Mutating a minibinder against a PemK/MazF family toxin

The target is a type II toxin-antitoxin system PemK/MazF family toxin from Lactobacillales.

Target sequence: MINDLSEKGDIVKADAEPHSGHEMGGHNPHKGNIRRHYVVMSTSAYNKSTHMFIGMPITTSDKYQGNPHYEPILIPGSNGTGVKGYVVLWQLQNFDFESRNGEIVNHVNIQLLDKLQGFVNDMVGLE

Starting binder sequence: SEVRARLFRTVTGLLEEVGDAFREAIESGSPADMRRAKRIARAAFETIPEAYPQFLREMAELAAQ

Co-folded model of the target and the binder:
Amino acid sequence: MINDLSEKGDIVKADAEPHSGHEMGGHNPHKGNIRRHYVVMSTSAYNKSTHMFIGMPITTSDKYQGNPHYEPILIPGSNGTGVKGYVVLWQLQNFDFESRNGEIVNHVNIQLLDKLQGFVNDMVGLE
Amino acid sequence: SEVRARLFRTVTGLLEEVGDAFREAIESGSPADMRRAKRIARAAFETIPEAYPQFLREMAELAAQ
């Protein structure tokens, strides 16, 4: 069981809705435990000191093929660690790792991570 | 703590504003909307790096007590 906080490039599986009082003020059970994958873009220093992470969601919809605002991702795996879909490049989100029951399940390779970082830099015009 | 809660609200709120702006720009296809979204993102990414060092300073002050 991993209790380590996430690192940049990790793929975190996390609840789509908050379950802790730190984010929303109380336990908030909703329809099912829908979980999503996120590519962590925040540094390990941020993640460890704050217990948060900033990530891009991965959607499984096929309608984003060829869309430049979505980056295809396919990482083979077993036991639920495989990832297939599109990284939503324009949607950086900040989450409490523990409140979302975060689980590190995979990691993007350096080539993809560099590409995703390039999209963030282009989004804000920073080099 | 209140220090962490403030950082959470700040970062989360700024990133929601950025995401909303890009979603609207992508849906409209307007170059003007895209330029606006990039300005909003630029401002947020200038603010977030300042907010995080402030968080670290405040946490260090609490730990010294």
């Amino acid at each position: 069981m991993i209790n380590d906080l996430s690192e940049k490039g990790d793929i975190v599986k996390a609840d789509a809705e908050p379950h802790s009082g730190h984010e929303m003020g109380g336990h908030n059970p909703h329809k099912g435990n829908i979980r999503r994958h996120y590519v962590v873009m925040s540094t390990s220093a941020y993640n460890k000191s704050t217990h948060m992470f900033i990530g891009m969601p991965i959607t499984t919809s096929d309608k984003y093929q060829g869309n430049p605002h979505y980056e295809p991702i396919l990482i083979p795996g077993s036991n639920g660690t495989g990832v297939k879909g599109y990284v939503v490049l324009w949607q950086l989100q900040n989450f409490d790792f523990e409140s979302r029951n975060g689980e590190i399940v995979n990691h993007v390779n350096i080539q993809l991570l560099d590409k995703l970082q390039g999209f963030v830099n282009d989004m804000v015009g920073l080099e | 703590s209140e220090v962490r809660a403030r950082l959470f609200r700040t970062v989360t709120g700024l990133l929601e504003e950025v995401g909303d702006a890009f979603r609207e720009a992508i849906e409209s296809g307007s170059p003007a909307d895209m330029r606006r979204a990039k300005r909003i993102a630029r401002a947020a990414f200038e603010t977030i790096p300042e907010a995080y060092p402030q968080f670290l300073r405040e946490m260090a002050e609490l730990a010294a007590q």

All structures and binding outcomes described here come from computation, and none has been measured.

1. Phe8Tyr/Thr10Glu/Glu46Lys is predicted to be tolerated, ranking about level with the parent sequence (the best design so far, which only a better mutant replaces). On the binder's first helix, Tyr8 keeps the old ring's contacts with target Met52 and Phe95 and trades Glu23 for Asp96, while binder Val11 loses target Ile54. Positions 10 and 46 have no lasting target contact before or after, which may explain why they accept new charges. The mutations are not kept.

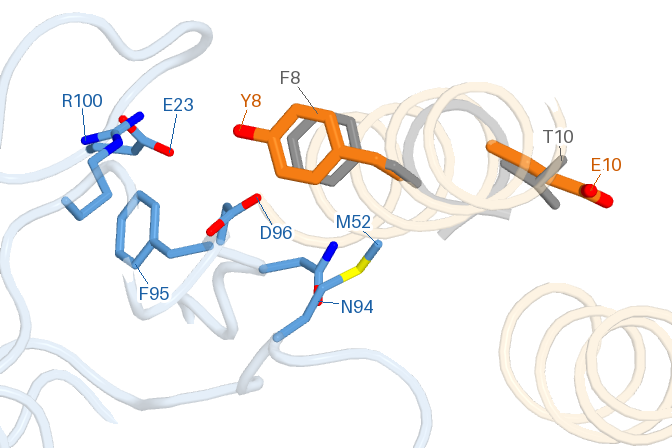
Phe8Tyr and Thr10Glu with target Glu23, Met52, Phe95 and Asp96; in the close-ups, old side chains are gray, new ones orange and target residues blue. These views use one predicted model apiece and draw its polar contacts as dashes; a bond that most other predictions lack is treated as absent in the text.

2. Ala41Val/Phe55Leu, both on the second helix, is predicted to bind much worse. Ala41 rests against target Met123, whereas the bulkier valine meets Val124, and Leu55 gives up the ring's contacts with target Ser49 and Thr50. The binder shifts, with Phe45 losing target Leu92 and binder Tyr52 losing both target Tyr46 and its hydrogen bond to the Ala45 backbone. Either crowding at 41 or lost support at 55 could displace the helix.

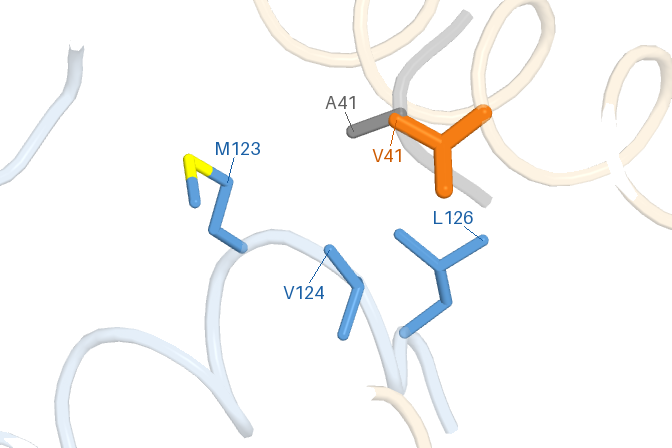
Ala41Val with target Met123, Val124 and Leu126.

3. Val11Ser/Ala41Ser is predicted to be severely damaging. In the parent sequence, Val11 lies against target Ile54 and Asn94, and Ala41 against target Met123. The mutant cannot be placed reliably, so its contacts are unknown. Both mutations bring a hydroxyl to a largely nonpolar surface, where it may shed water without finding a new partner.

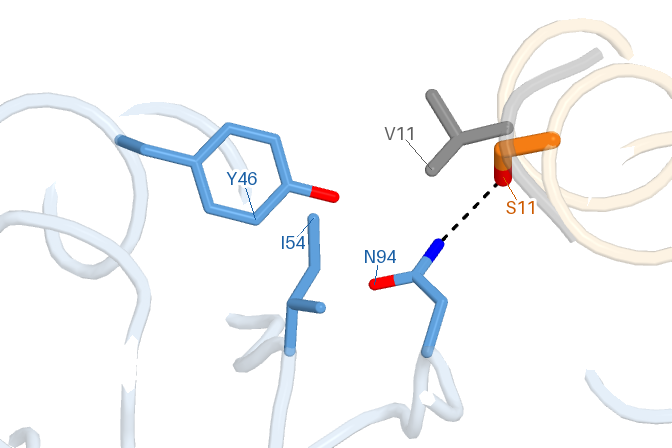
Val11Ser with target Tyr46, Ile54 and Asn94.

4. Arg4Ala/Val11Leu is predicted to bind far worse, with no dependable binding mode. Binder Arg4 forms a salt bridge with target Asp96, donates hydrogen bonds to the backbone of Thr50 and His51, and leans on Met52. Alanine can make none of those polar interactions. Leucine may also be too large for the valine's place beside target Ile54, so the cause remains open.

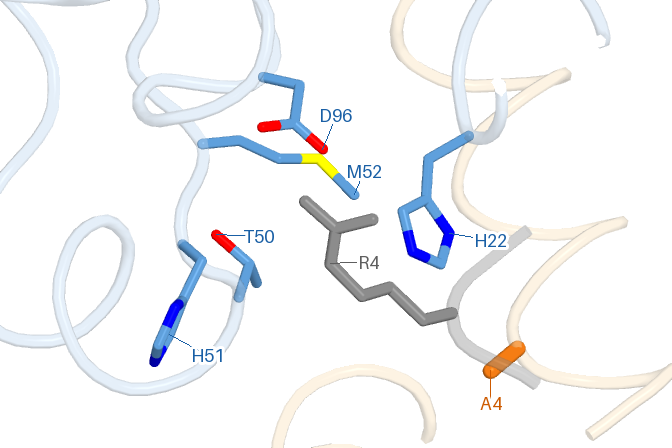
Arg4Ala, overlaid on the parent pose, with target Thr50, His51, Met52 and Asp96.

5. Phe8Val/Phe22Glu/Phe55His is predicted to be highly damaging. The mutant, whose position on the target is uncertain, replaces aromatic rings across the interface: Phe8 by target Met52 and Phe95, Phe22 by Trp90 and Met123, and Phe55 by Ser49 and Thr50. A charged glutamate looks especially ill suited to the greasy Trp90 and Met123 surface, although its effect is not isolated.

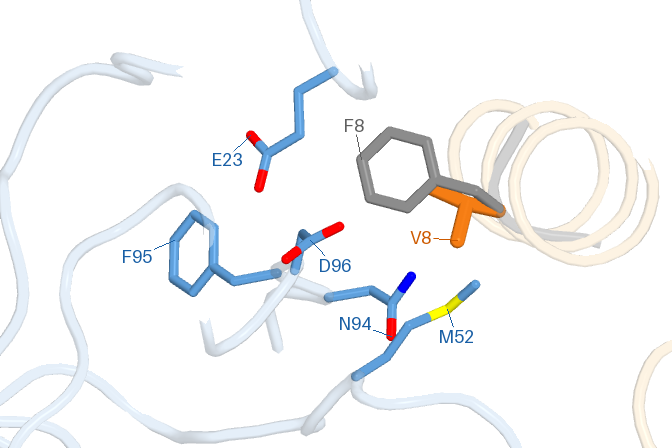
Phe8Val, overlaid on the parent pose, with target Glu23, Met52 and Phe95.

6. Lys38His/Phe55Tyr is predicted to be advantageous and becomes the parent sequence. On the second helix, Lys38's salt bridge with target Asp122 gives way to a histidine that rests on Met123 and hydrogen bonds to its backbone. Tyr55 retains the ring contacts with target Ser49 and Thr50 and adds a hydrogen bond to the Ser49 backbone. Each new residue combines a flat contact surface with a polar group, and either or both could account for the gain.

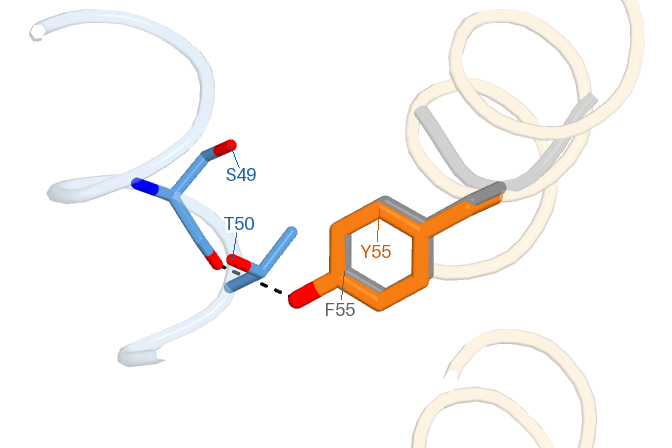
Phe55Tyr with target Ser49 and Thr50.

7. Thr12Ser/His38Lys is predicted to bind worse, so the parent sequence stays. Ser12 preserves the threonine's hydrogen bond to target Asn94. Lys38 recovers the salt bridge with target Asp122 but surrenders the histidine's hold on Met123, and binder Tyr55 no longer lies against target Ser49. This suggests that histidine suits position 38 better than lysine, though losing the threonine methyl group may also matter.

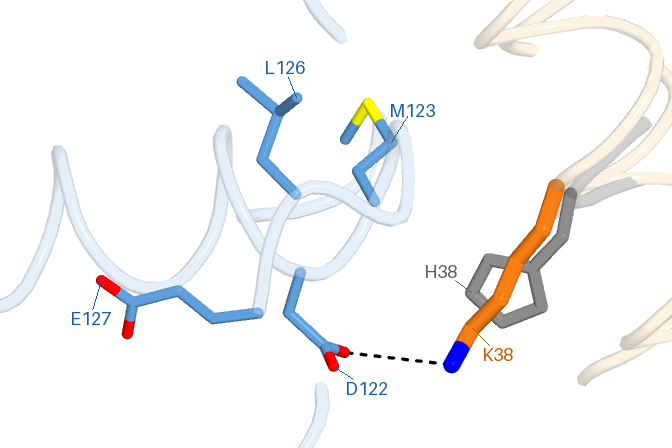
His38Lys with target Asp122 and Met123.

8. For Leu15His/Arg42Trp, the prediction is much worse binding, and no reliable complex emerges. Leu15, midway along the first helix, nestles among target Ile54, Leu92, Gln93 and Asn94, a partly hydrophobic strand surface that may reject a polar ring. Tryptophan at 42 adds rigid bulk and is unlikely to reproduce the arginine's hydrogen bond to the target Val124 backbone.

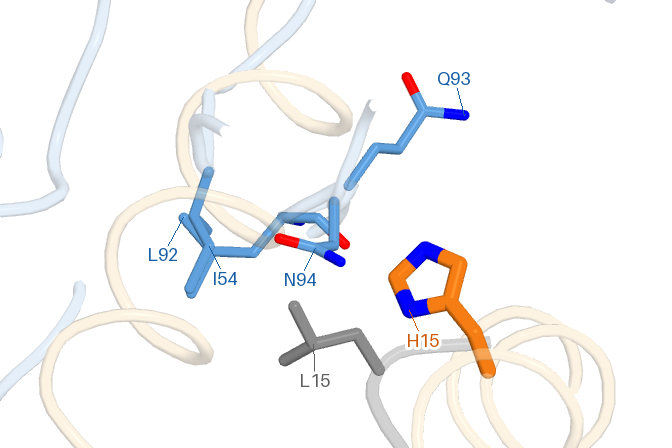
Leu15His, overlaid on the parent pose, with target Ile54, Leu92, Gln93 and Asn94.

9. Leu15Phe/Arg23Glu is also predicted to be severely damaging, leaving the binder's placement unresolved. Phenylalanine keeps position 15 hydrophobic but may be too broad for the space by target Ile54 and Leu92. Binder Arg23 lies against target Trp90, and an aromatic face generally favors arginine's positive, flat head over a carboxylate. Either mutation could be responsible.

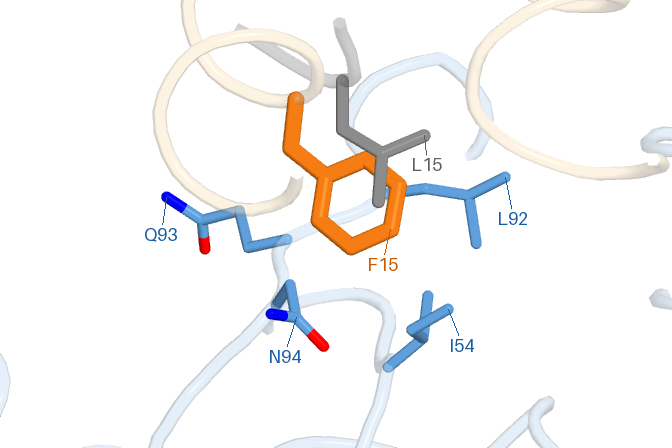
Leu15Phe, overlaid on the parent pose, with target Ile54, Leu92, Gln93 and Asn94.

10. Leu7Asn/Ile26Ser is predicted to bind far worse. Near opposite ends of the first helix, Leu7 touches target Thr50, and Ile26 touches target His69 and Trp90. There is no trustworthy structure of the mutant complex, but the polar replacements plausibly remove hydrophobic cover at both ends, and both are weaker helix formers.

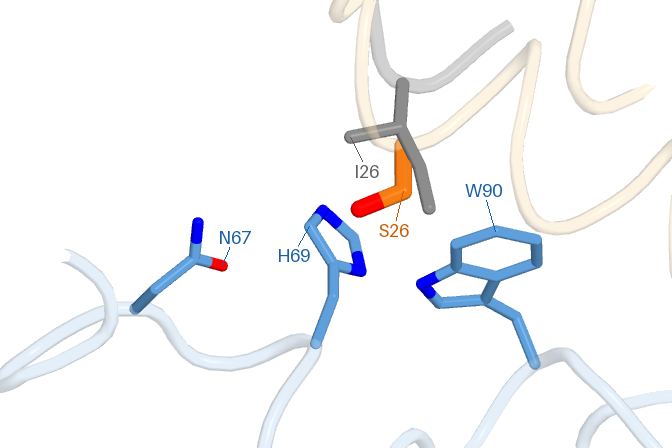
Ile26Ser, overlaid on the parent pose, with target Asn67, His69 and Trp90.

11. Leu15Ile/His38Val is predicted to be very damaging and yields no credible binding mode. Isoleucine matches leucine in size but branches next to the backbone, which may spoil the fit against target Ile54 and Leu92. Valine cannot supply His38's side-chain hydrogen bond to target Met123, so this mutant does not prove that position 15 is that selective.

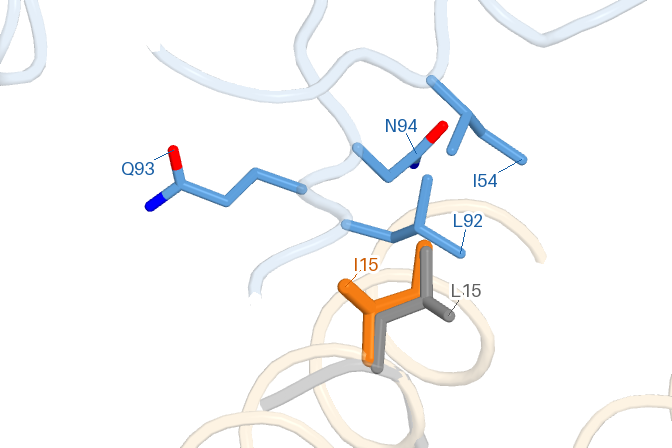
Leu15Ile, overlaid on the parent pose, with target Ile54, Leu92, Gln93 and Asn94.

12. Phe8Ile/Phe45Leu is predicted to bind much worse, although it can still be placed on the target. Ile8 keeps target Met52 but loses Phe95 and Asp96, while nearby binder Arg4 loses target Met52 and Leu7 loses target Thr50. Leu45 retains the ring's contact with target Val124 and adds Leu126. The visible losses gather at the start of the first helix, but the smaller side chain at 45 may contribute too.

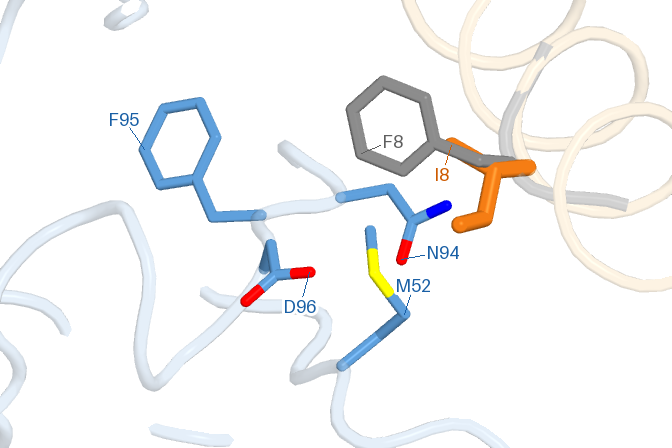
Phe8Ile with target Met52, Phe95 and Asp96.

13. Phe8Thr/Arg42Val is predicted to be strongly damaging, and its docking is uncertain. Threonine is probably too short and polar to replace the ring against target Met52 and Phe95, and valine cannot make Arg42's hydrogen bond to the target Val124 backbone. Both also branch at the beta carbon, which tends to destabilize helices.

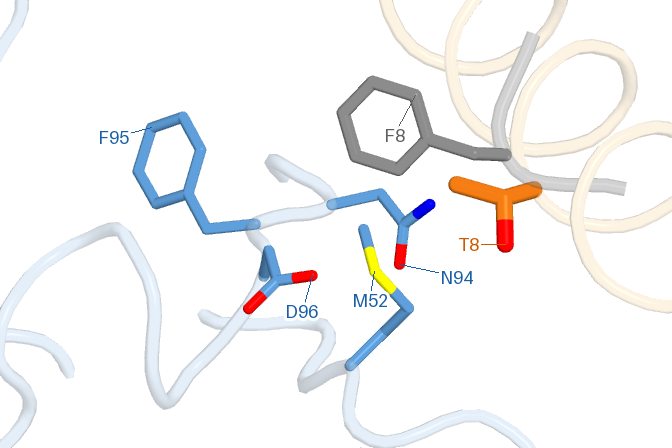
Phe8Thr with target Met52, Phe95 and Asp96.

14. Asp33Leu/Ala51Ser/Pro53Glu is predicted to bind better and is carried forward as the parent sequence. All three positions lie on the second helix, and none is in sustained contact with the target before or after, so contacts do not explain the gain. Replacing proline and aspartate, both poor residues within a helix, may steady the binder's fold, but that is only an inference.

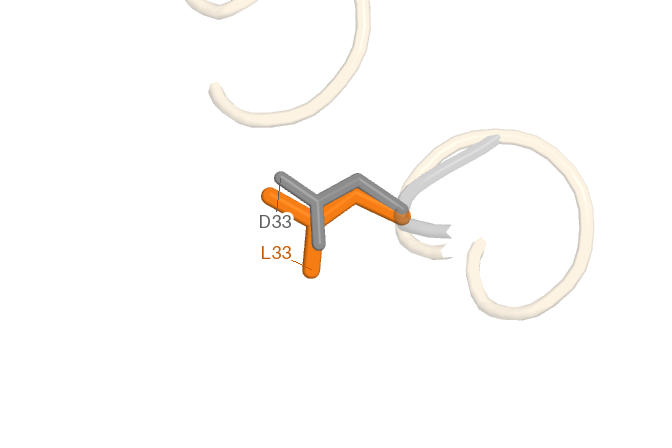
Asp33Leu, with no target residue near enough to be drawn.

15. Phe8Leu/Arg42Lys is predicted to be tolerated, with no clear gain, and is not kept. Position 42 only grazes target Val124 with either side chain. Leu8 retains just target Met52, and binder Val11 loses target Ile54, but binder Leu7 now reaches target Met52 and Thr12 hydrogen bonds to the target Asn94 backbone. A ring at 8 thus appears dispensable. Leucine may suit the helix better than the beta-branched valine, isoleucine and threonine, although each of those came with other mutations.

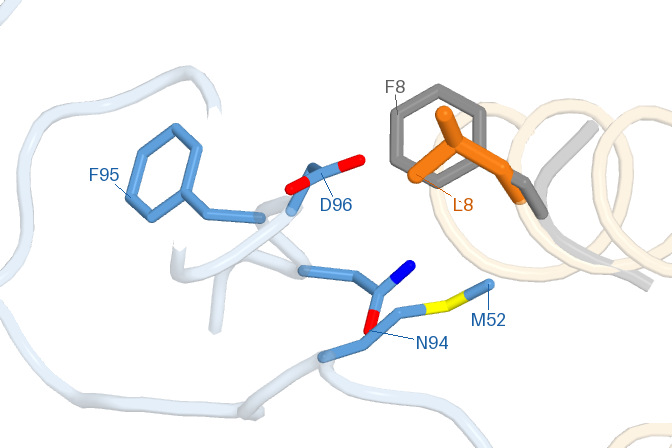
Phe8Leu with target Met52, Asn94, Phe95 and Asp96.

16. Val11Leu/Ile26Asn/Leu56Tyr is predicted to bind far worse, with no convincing placement. Leu11 may again crowd target Ile54 and Asn94, and Asn26 puts a polar amide where isoleucine covers target His69 and Trp90. Leu56 only brushes target Ser49, so the contacts say little about a tyrosine there.

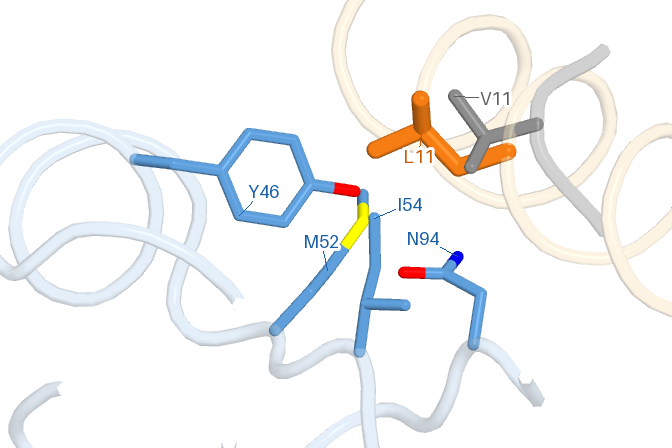
Val11Leu, overlaid on the parent pose, with target Tyr46, Met52, Ile54 and Asn94.

17. Arg4Ser/Arg23Gln/Phe45Met is predicted to be severely damaging, and the complex is too uncertain to inspect. Serine cannot form Arg4's salt bridge with target Asp96, and glutamine removes the positive charge beside target Trp90. Flexible methionine may also fill the hydrophobic patch of target Leu92, Val120 and Val124 less well than Phe45.

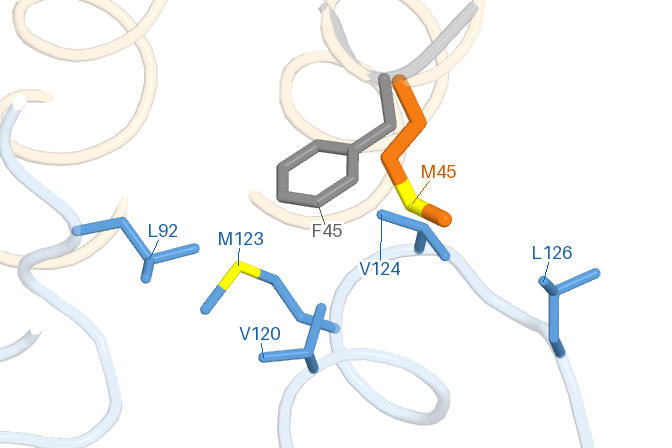
Phe45Met, overlaid on the parent pose, with target Leu92, Val120, Met123 and Val124.

18. Arg4Lys/Leu15Ser is predicted to bind much worse, again without a reliable binding mode. Lysine keeps the charge but may not span target Asp96 and the Thr50 backbone as arginine's forked head does. Serine strips away most of the side chain that meets target Ile54, Leu92 and Gln93, which could be enough by itself.

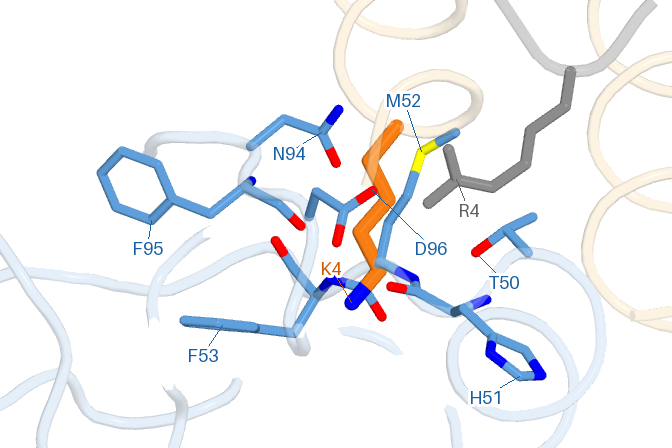
Arg4Lys, overlaid on the parent pose, with target Thr50, Met52 and Asp96.

The best design overall is mutant 14, which carries Asp33Leu/Lys38His/Ala51Ser/Pro53Glu/Phe55Tyr. It is predicted to bind far better than the starting binder, and its interface is modelled with confidence.

Final binder sequence: SEVRARLFRTVTGLLEEVGDAFREAIESGSPALMRRAHRIARAAFETIPESYEQYLREMAELAAQ

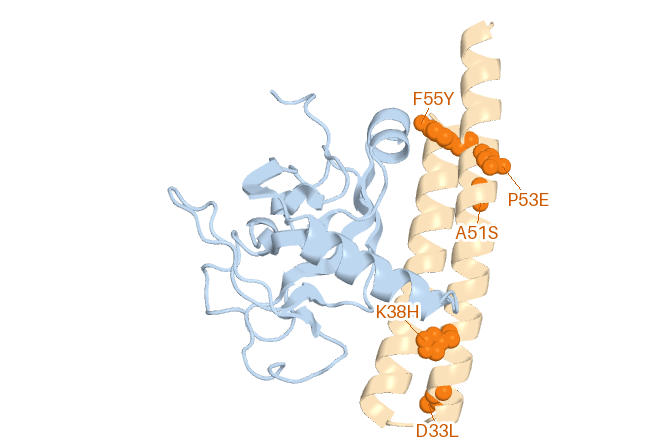
The final complex, with the target pale blue, the binder pale orange and the side chains that differ from the start as orange spheres.

The predictions favor a binder with a closely fitted hydrophobic face, though every mutant combines mutations and so the preferences at single positions are inferred. On the first helix, they favor Val11 and Leu15 against the target strands around Ile54 and Asn94, Leu7 by target Thr50, and Phe22, Arg23 and Ile26 around target Trp90. Position 8, by target Met52, accepts phenylalanine, tyrosine or leucine. On the second, they favor a small Ala41 against target Met123, Phe45 over target Leu92, Val120 and Val124, and the unaltered Tyr52 by target Ala45 and Tyr46.

Around that face, the predictions favor polar groups with definite partners: binder Arg4 with target Asp96 and the Thr50 backbone, Thr12 with target Asn94, and His38 and Tyr55 with the backbones of target Met123 and Ser49. Helix-friendly residues away from the interface may help as well. They argue against polar replacements in the hydrophobic face, changes of size or shape at 11, 15, 41 and 45, beta-branched residues at 8, and giving up the arginines at 4 and 23.